Scientist: The target is a PilZ domain-containing protein from Pseudomonas: MTITTKDWIAQIDRMPGAASFRTFGTVTVANSGITARLVLSEVQDKSYDLRLDLKIEDTGAIALQVLTDRFVEYRVAGESNVTGVSIFFEGKLLHHIDKVLITA

The starting minibinder is: QIFYFWYMKDKDAMSKMVSKMSSEEIIEILSEFLNDEDKDVIELIKGMSESDLRLILLAMVTAGMDKNFTPEEAKTYMREYLKQIVNNIAEENQ

Predicted structure:
Amino acid sequence: MTITTKDWIAQIDRMPGAASFRTFGTVTVANSGITARLVLSEVQDKSYDLRLDLKIEDTGAIALQVLTDRFVEYRVAGESNVTGVSIFFEGKLLHHIDKVLITA
Amino acid sequence: QIFYFWYMKDKDAMSKMVSKMSSEEIIEILSEFLNDEDKDVIELIKGMSESDLRLILLAMVTAGMDKNFTPEEAKTYMREYLKQIVNNIAEENQ
Repeated sequence: MTITTKDWIAQIDRMPGAASFRTFGTVTVANSGITARLVLSEVQDKSYDLRLDLKIEDTGAIALQVLTDRFVEYRVAGESNVTGVSIFFEGKLLHHIDKVLITA
Repeated sequence: QIFYFWYMKDKDAMSKMVSKMSSEEIIEILSEFLNDEDKDVIELIKGMSESDLRLILLAMVTAGMDKNFTPEEAKTYMREYLKQIVNNIAEENQ
């Protein structure tokens, strides 16, 4: 399945009492019956590089046959020390985020 | 328009709306969260690519959606968030 992606960002929010980490991006899929989601990869190593999998699913619903943009986000509450994010699609590296933006 | 999707907490719809915006539209929206003290930030965003501007706007509004702020709390939070993100991106481009 052919996809394109854009506008990736990773962010650690250090707001007291409400710390969180998130990664999001935009995925262009072939039609409006295709969904996308971003999940934690089962394979991780001990580095500070977080591995995520982009999952694409054809729902089988009747759909407009037009390129459709999908927002995907992985978000987890709590403090984080992630310094980079690797995003995989079908077992291959799709995109790597070199810097995790920090806000408070 | 942009606040409507914010109250609905629909990040996918927000992303679609942002993807249709020009650099000028994005700069105008971002500038509404800034004041006279933020001239340095305003100059930075005017020099940014459409891709970076889109990324900044989307990051800012979706962060606000996650916080369940009142409109006034959101405005204060968004100003500080925007300044931090813009400075981080500007440093990355050096």

All structures and binding changes here are computed, not measured.

Would K16N, L58W and Y81S strengthen, weaken or preserve binding? Binder K16 hydrogen-bonds to the target's D69 backbone, L58 rests against its F24 and F71, and Y81 bonds to its Q11 and R22.

Colleague: Weaken it greatly, by this estimate. No reliable binding pose emerges. Tryptophan may crowd the target's phenylalanines, while serine gives up tyrosine's reach, but the effects can't be separated. The start remains our reference.

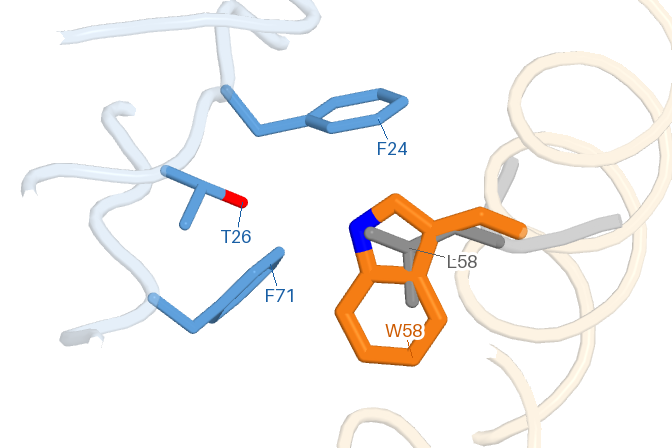
L58W by target F24, T26 and F71, with the old side chain gray, the new one orange and target residues blue. In every panel, a dashed line is a polar contact in that particular model; the description keeps to bonds found in a majority of the models.

Scientist: How would A63S, I85L and N88Q change engagement? A63 grazes target R22, I85 lies against L101 and T103, and N88 against L101.

Colleague: They strengthen predicted engagement, making this the reference. Binder L85 keeps the same partners, S63 brushes target D13 and R22, and Q88 hydrogen-bonds to the target's I102 backbone. Glutamine's extra length plausibly helps it reach that strand, though no mutation earns sole credit.

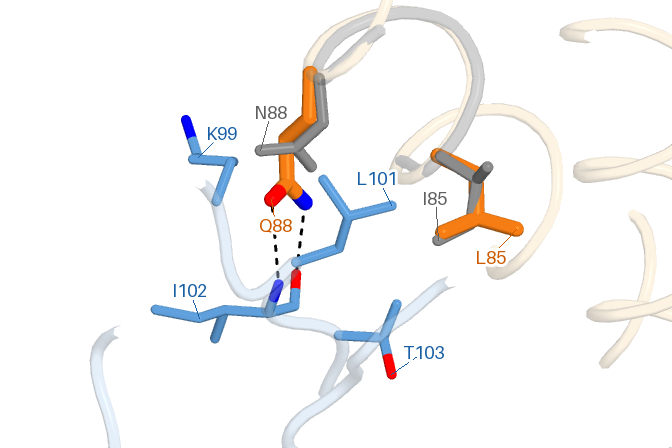
N88Q and I85L near target L101, I102 and T103.

Scientist: In what direction, if any, would K11L and A59F move binding? K11 lies along target F71 and salt-bridges E73. A59 sits against target F24, its backbone bonded to R22.

Colleague: Sharply downward in the prediction, with no dependable pose. Leucine cannot pair with an acid, and phenylalanine may not fit where alanine did. The reference stands.

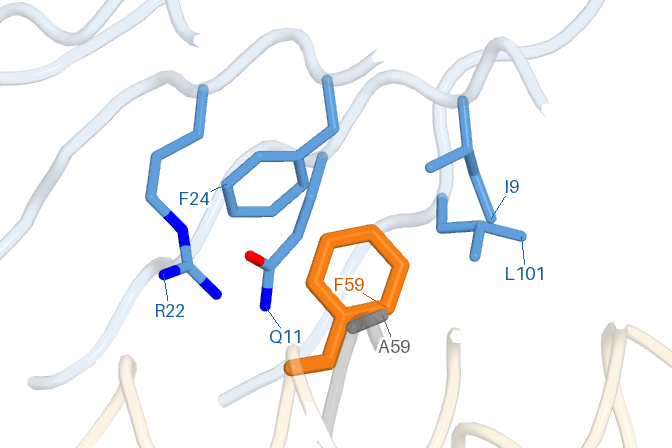
A59F near target Q11, R22 and F24.

Scientist: With A59T and T62M, would binding suffer? A59 adjoins target R22 and F24, while T62 bonds to R22 and touches F71.

Colleague: No, predicted binding improves, and both carry forward. The bonds from these positions to target R22 go, but T59 meets Q11 and M62 spans F24 and F71. A flexible, nonpolar methionine probably suits that aromatic patch. Binder Y81 also gains a bond to target D13.

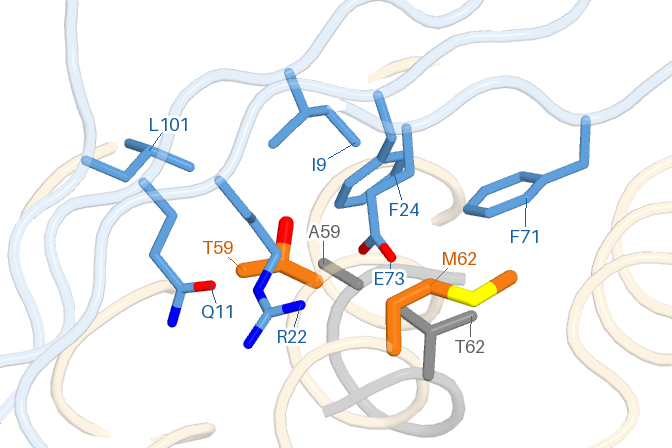
T62M and A59T near target Q11, R22, F24 and F71.

Scientist: Would K11N, L55W and S63L make the binder better? K11 pairs with target E73, L55 touches I9, and S63 skims Q11, D13 and R22.

Colleague: Probably not; the design looks far worse and is dropped. The binder shifts, leaving N11 faintly touching target L101, W55 grazing R22 and E73, and L63 against D7. Losing the salt bridge while adding bulk may dislodge it.

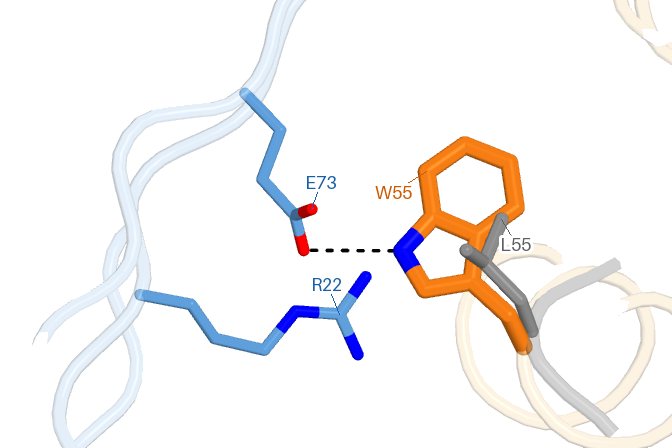
L55W by target R22 and E73, with the old binder laid onto the new pose.

Scientist: True or false: relative to the reference, K16N and K67Q would favor binding. K16 is near the target's like-charged R70. K67, in a loop, salt-bridges target D13 and touches M15.

Colleague: False; predicted binding is about the same, so the reference stays. N16 makes no lasting contact. Q67 still touches target M15 and hydrogen-bonds to D13 and the A18 backbone, which may make up for the lost charge.

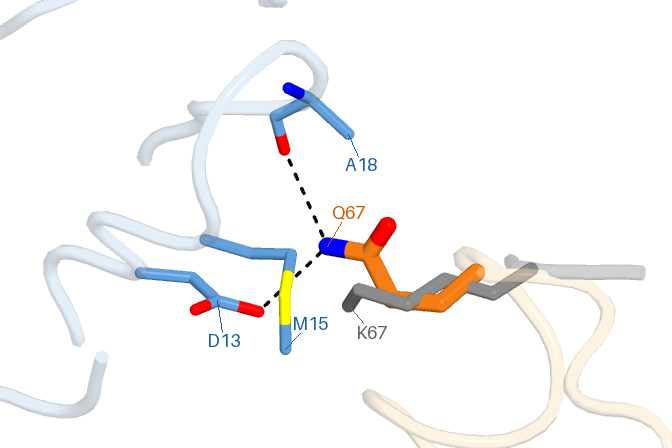
K67Q beside target D13, M15 and A18.

Scientist: What's your estimate for R54N with M62E? R54 salt-bridges target D7, and M62 covers F24 and F71.

Colleague: Much weaker binding, by this estimate, with no credible pose, so neither is kept. Besides losing a salt bridge, the design puts an acid against two aromatic rings near target E73, where shedding its water is probably costly.

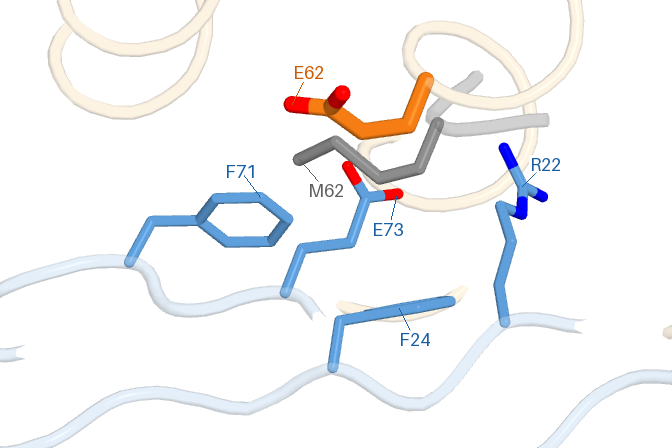
M62E among target R22, F24, F71 and E73.

Scientist: How would D66Q and Q88Y affect engagement? D66 salt-bridges target R22 and R75, and Q88 bonds to the I102 backbone.

Colleague: They severely weaken modelled engagement, leaving the pose unresolved. Neutral glutamine can't balance the target's arginines, and tyrosine may be too large to reproduce the backbone bond. Either loss could explain it, and we keep the reference.

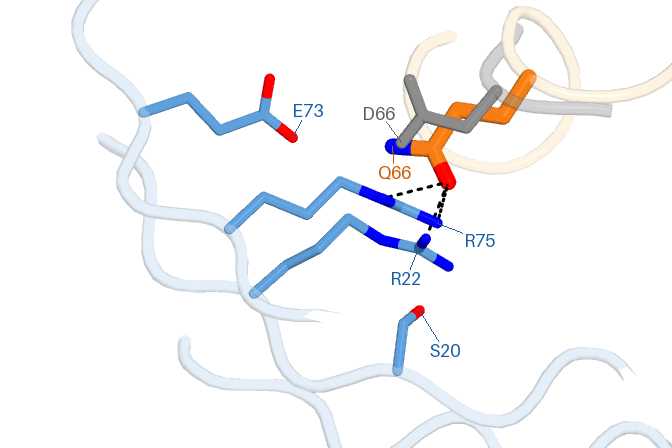
D66Q near target R22, E73 and R75.

Scientist: Which way would D12E, S19R and Y77R move binding? D12 bonds to the target's F71 backbone, S19 grazes K6, and Y77 rests against M15.

Colleague: Predicted binding stays roughly put, as does the reference. E12 keeps its bond and leans on target R70 and F71, while R77 still touches M15. R19 salt-bridges target D69 but approaches positive K6, so gain and cost may cancel.

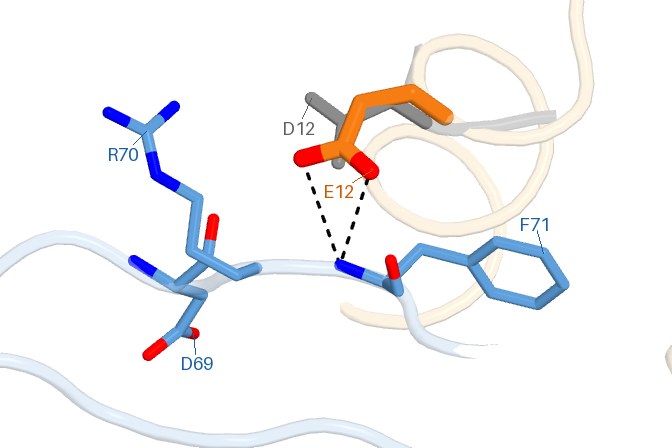
D12E beside target D69, R70 and F71.

Scientist: Would binding suffer with D12L and S15F? D12 bonds to the target's F71 backbone, and S15 bonds to T26 and touches F71.

Colleague: Yes, it is predicted to suffer, so both are discarded. L12 meets target D69 and F71, and F15 spreads over D7, F24, G25, T26 and F71. But both hydrogen bonds vanish, and binder L58 loses target F24. Broader contact apparently doesn't repay those losses.

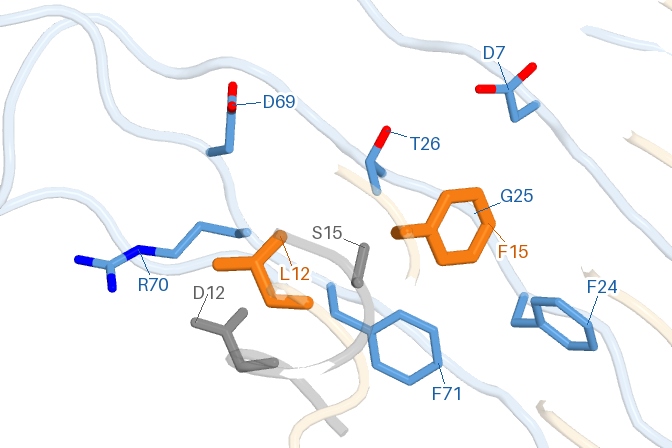
S15F and D12L near target F24, T26, D69 and F71.

Scientist: Would K67Q with L85F be an improvement? K67 engages target D13 and M15, while L85 lies against L101 and T103.

Colleague: Probably not; it looks far worse and isn't adopted. Q67 now only brushes its target neighbors, while F85 keeps leucine's partners and adds Q11. K67Q was tolerated earlier, so I suspect the larger ring disturbs the fit, though the contacts don't show how.

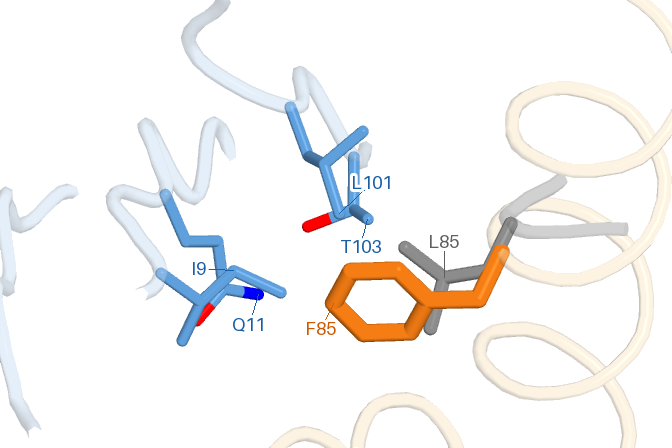
L85F near target Q11, L101 and T103.

Scientist: True or false: D12E with S19D would favor binding. Again, D12 bonds to the target's F71 backbone and S19 grazes K6.

Colleague: False; computed binding hardly changes, and the reference holds. E12 adds a salt bridge to target R70. D19 pairs with target K6 but sits near acidic D7 and D69. These mixed surroundings may explain why neither charge at binder position 19 brings a clear gain.

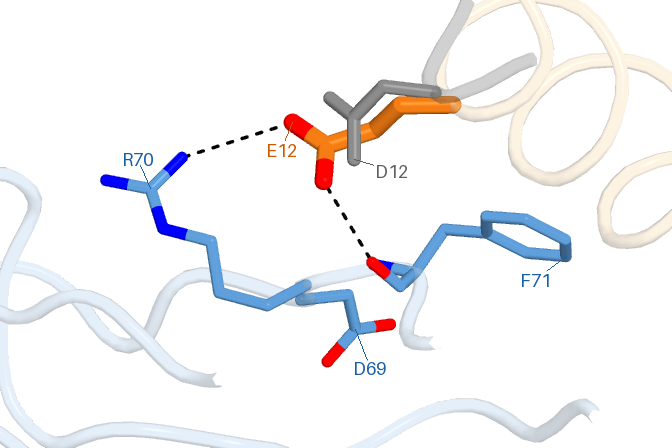
D12E with target D69, R70 and F71.

Scientist: Would D12K and Y81F strengthen, weaken or preserve binding? D12 has that backbone bond to target F71. Y81 bonds to target D13 and touches M15, T103 and A104.

Colleague: Weaken it, by this estimate, so we keep neither. Both new residues make only glancing contact. Phenylalanine lacks the hydroxyl that bonded to target D13, and lysine loses the backbone bond while bringing positive charge toward target R70. Both could contribute.

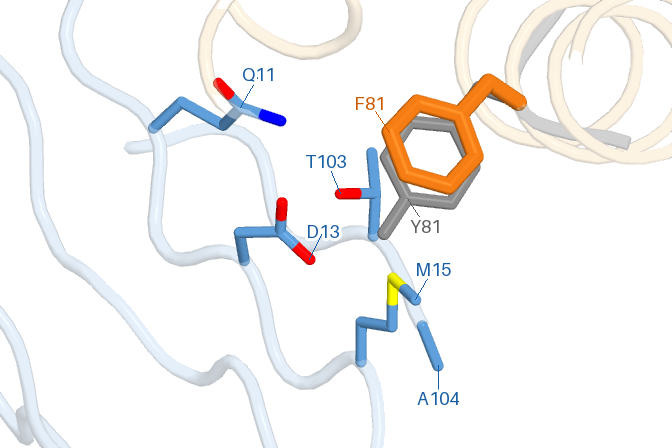
Y81F near target D13, M15, T103 and A104.

Scientist: How would D12E and E80S change engagement? D12 bonds to the target's F71 backbone, and E80 has no stable contact.

Colleague: They strengthen predicted engagement, and this becomes the reference. E12 keeps the bond and salt-bridges target R70, S80 just reaches target A104, and binder S63 gains a bond to target Q11. Earlier designs with D12E were neutral, so removing E80's charge may matter, but the contacts don't settle it.

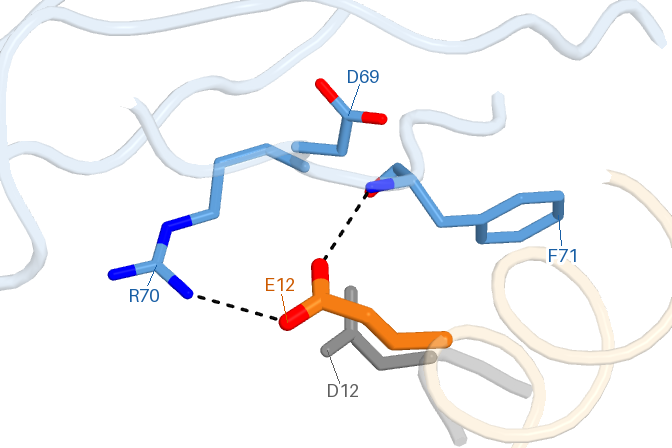
D12E alongside target D69, R70 and F71.

Scientist: In what direction would E12H and Q84Y move binding? E12 engages target R70 and the F71 backbone, while Q84 bonds to the A104 backbone.

Colleague: Steeply downward, as modelled, so both are dropped. H12 merely rests against target F71, and Y84 against A104. The salt bridge and both backbone bonds disappear, suggesting that rings substitute poorly for well-placed polar groups here.

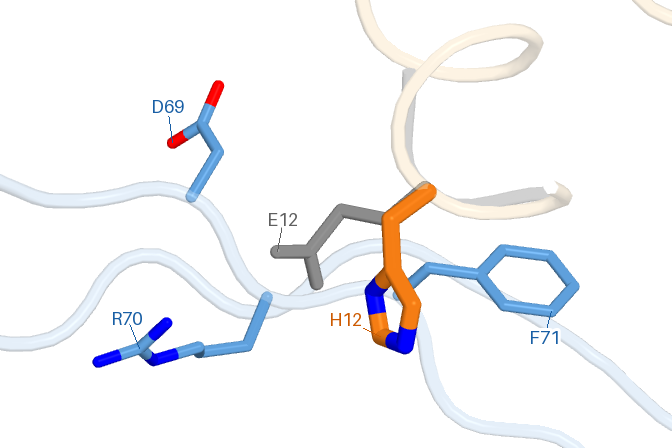
E12H near target D69, R70 and F71.

Scientist: With R54K, F69Y and Y77F, would binding suffer? R54 salt-bridges target D7, and binder F69 and Y77 both touch target M15.

Colleague: No, it is expected to hold about steady, and the reference is unchanged. K54 loses lasting contact, Y69 only skims target M15, and F77 stays against it. The D7 salt bridge seems dispensable, which points toward M62E in the earlier drop with R54N.

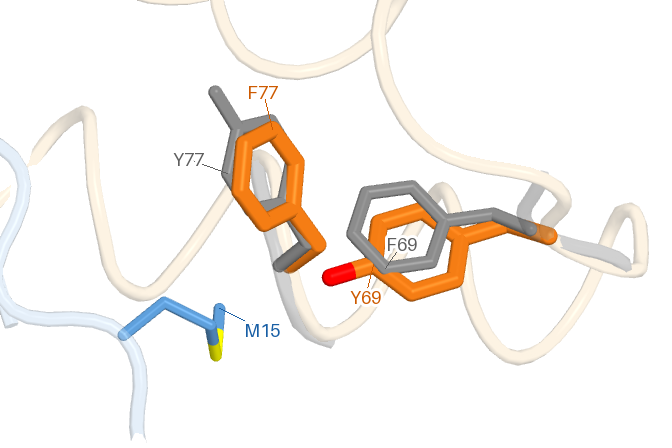
Y77F and F69Y beside target M15.

Scientist: Would E12Q and L55R make the binder better? E12 pairs with target R70 and bonds to the F71 backbone, and L55 touches I9.

Colleague: Probably not; it looks essentially unchanged, so the reference stays. Q12 loses the salt bridge but keeps the backbone bond. R55 lies along target D7 and I9 and bonds to the W8 backbone. At binder position 12, the hydrogen bond may matter more than charge, unless R55 is compensating.

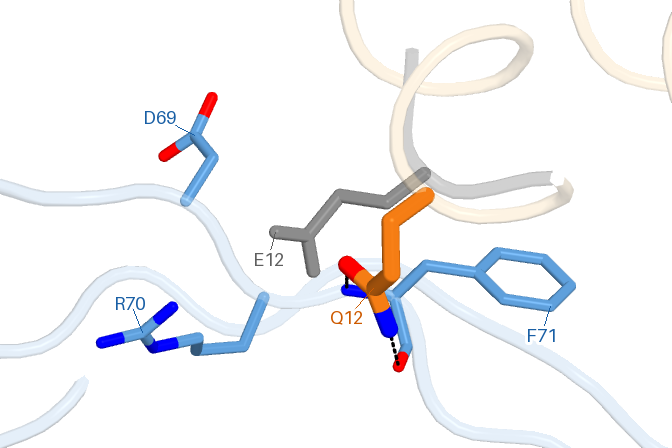
E12Q beside target D69, R70 and F71.

Scientist: True or false: M62L, S63H and D66W would favor binding. M62 covers target F24 and F71, S63 bonds to Q11 and D13, and D66 pairs with R22 and R75.

Colleague: False; predicted binding falls heavily, with no trustworthy pose, and none is kept. Tryptophan removes the acid facing the target's arginines, histidine may crowd serine's site, and branched leucine may fit less well than methionine. Their shares are unknown.

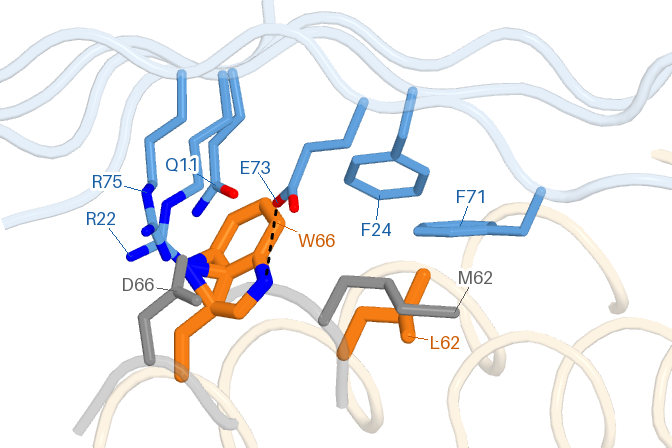
D66W and M62L near target R22, F24, F71 and R75.

Scientist: Which design comes out best overall?

Colleague: The one carrying D12E, A59T, T62M, A63S, E80S, I85L and N88Q. It is predicted to bind far better than the start, with a confidently modelled interface: QIFYFWYMKDKEAMSKMVSKMSSEEIIEILSEFLNDEDKDVIELIKGMSESDLRLILLTMVMSGMDKNFTPEEAKTYMRSYLKQLVNQIAEENQ

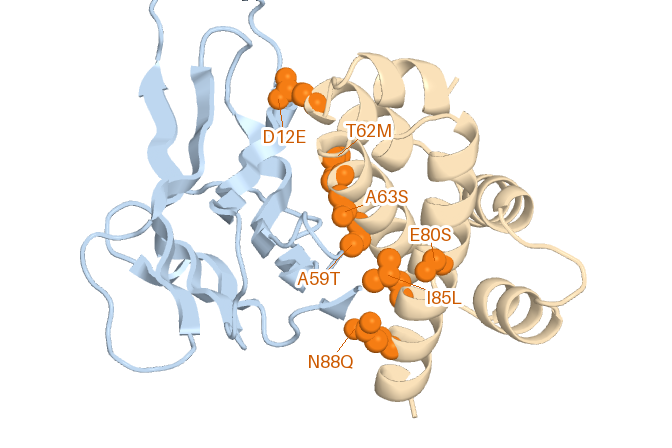
The final complex, target pale blue and binder pale orange, with side chains that differ from the start as orange spheres.

Scientist: What does this target want from a binder?

Colleague: The predictions favor nonpolar side chains of moderate size, with binder L58 and M62 over the target's aromatic patch of F24 and F71, and L85 against target L101 and T103. Around them, they favor binder K11 facing target E73, and D66 facing target R22 and R75.

They also favor hydrogen bonds to the target's backbone, from an acid or amide at binder position 12 and glutamines at 84 and 88. Binder Y81 supplies a hydroxyl for target D13, while small polar residues suit binder positions 15, 59 and 63. Binder positions 16, 19, 54 and 77 look more forgiving.

They disfavor charge on the aromatic patch, removal of the K11 or D66 charge, and large rings replacing snug or hydrogen-bonding side chains. Since mutations always came in groups, each single-position preference remains an inference.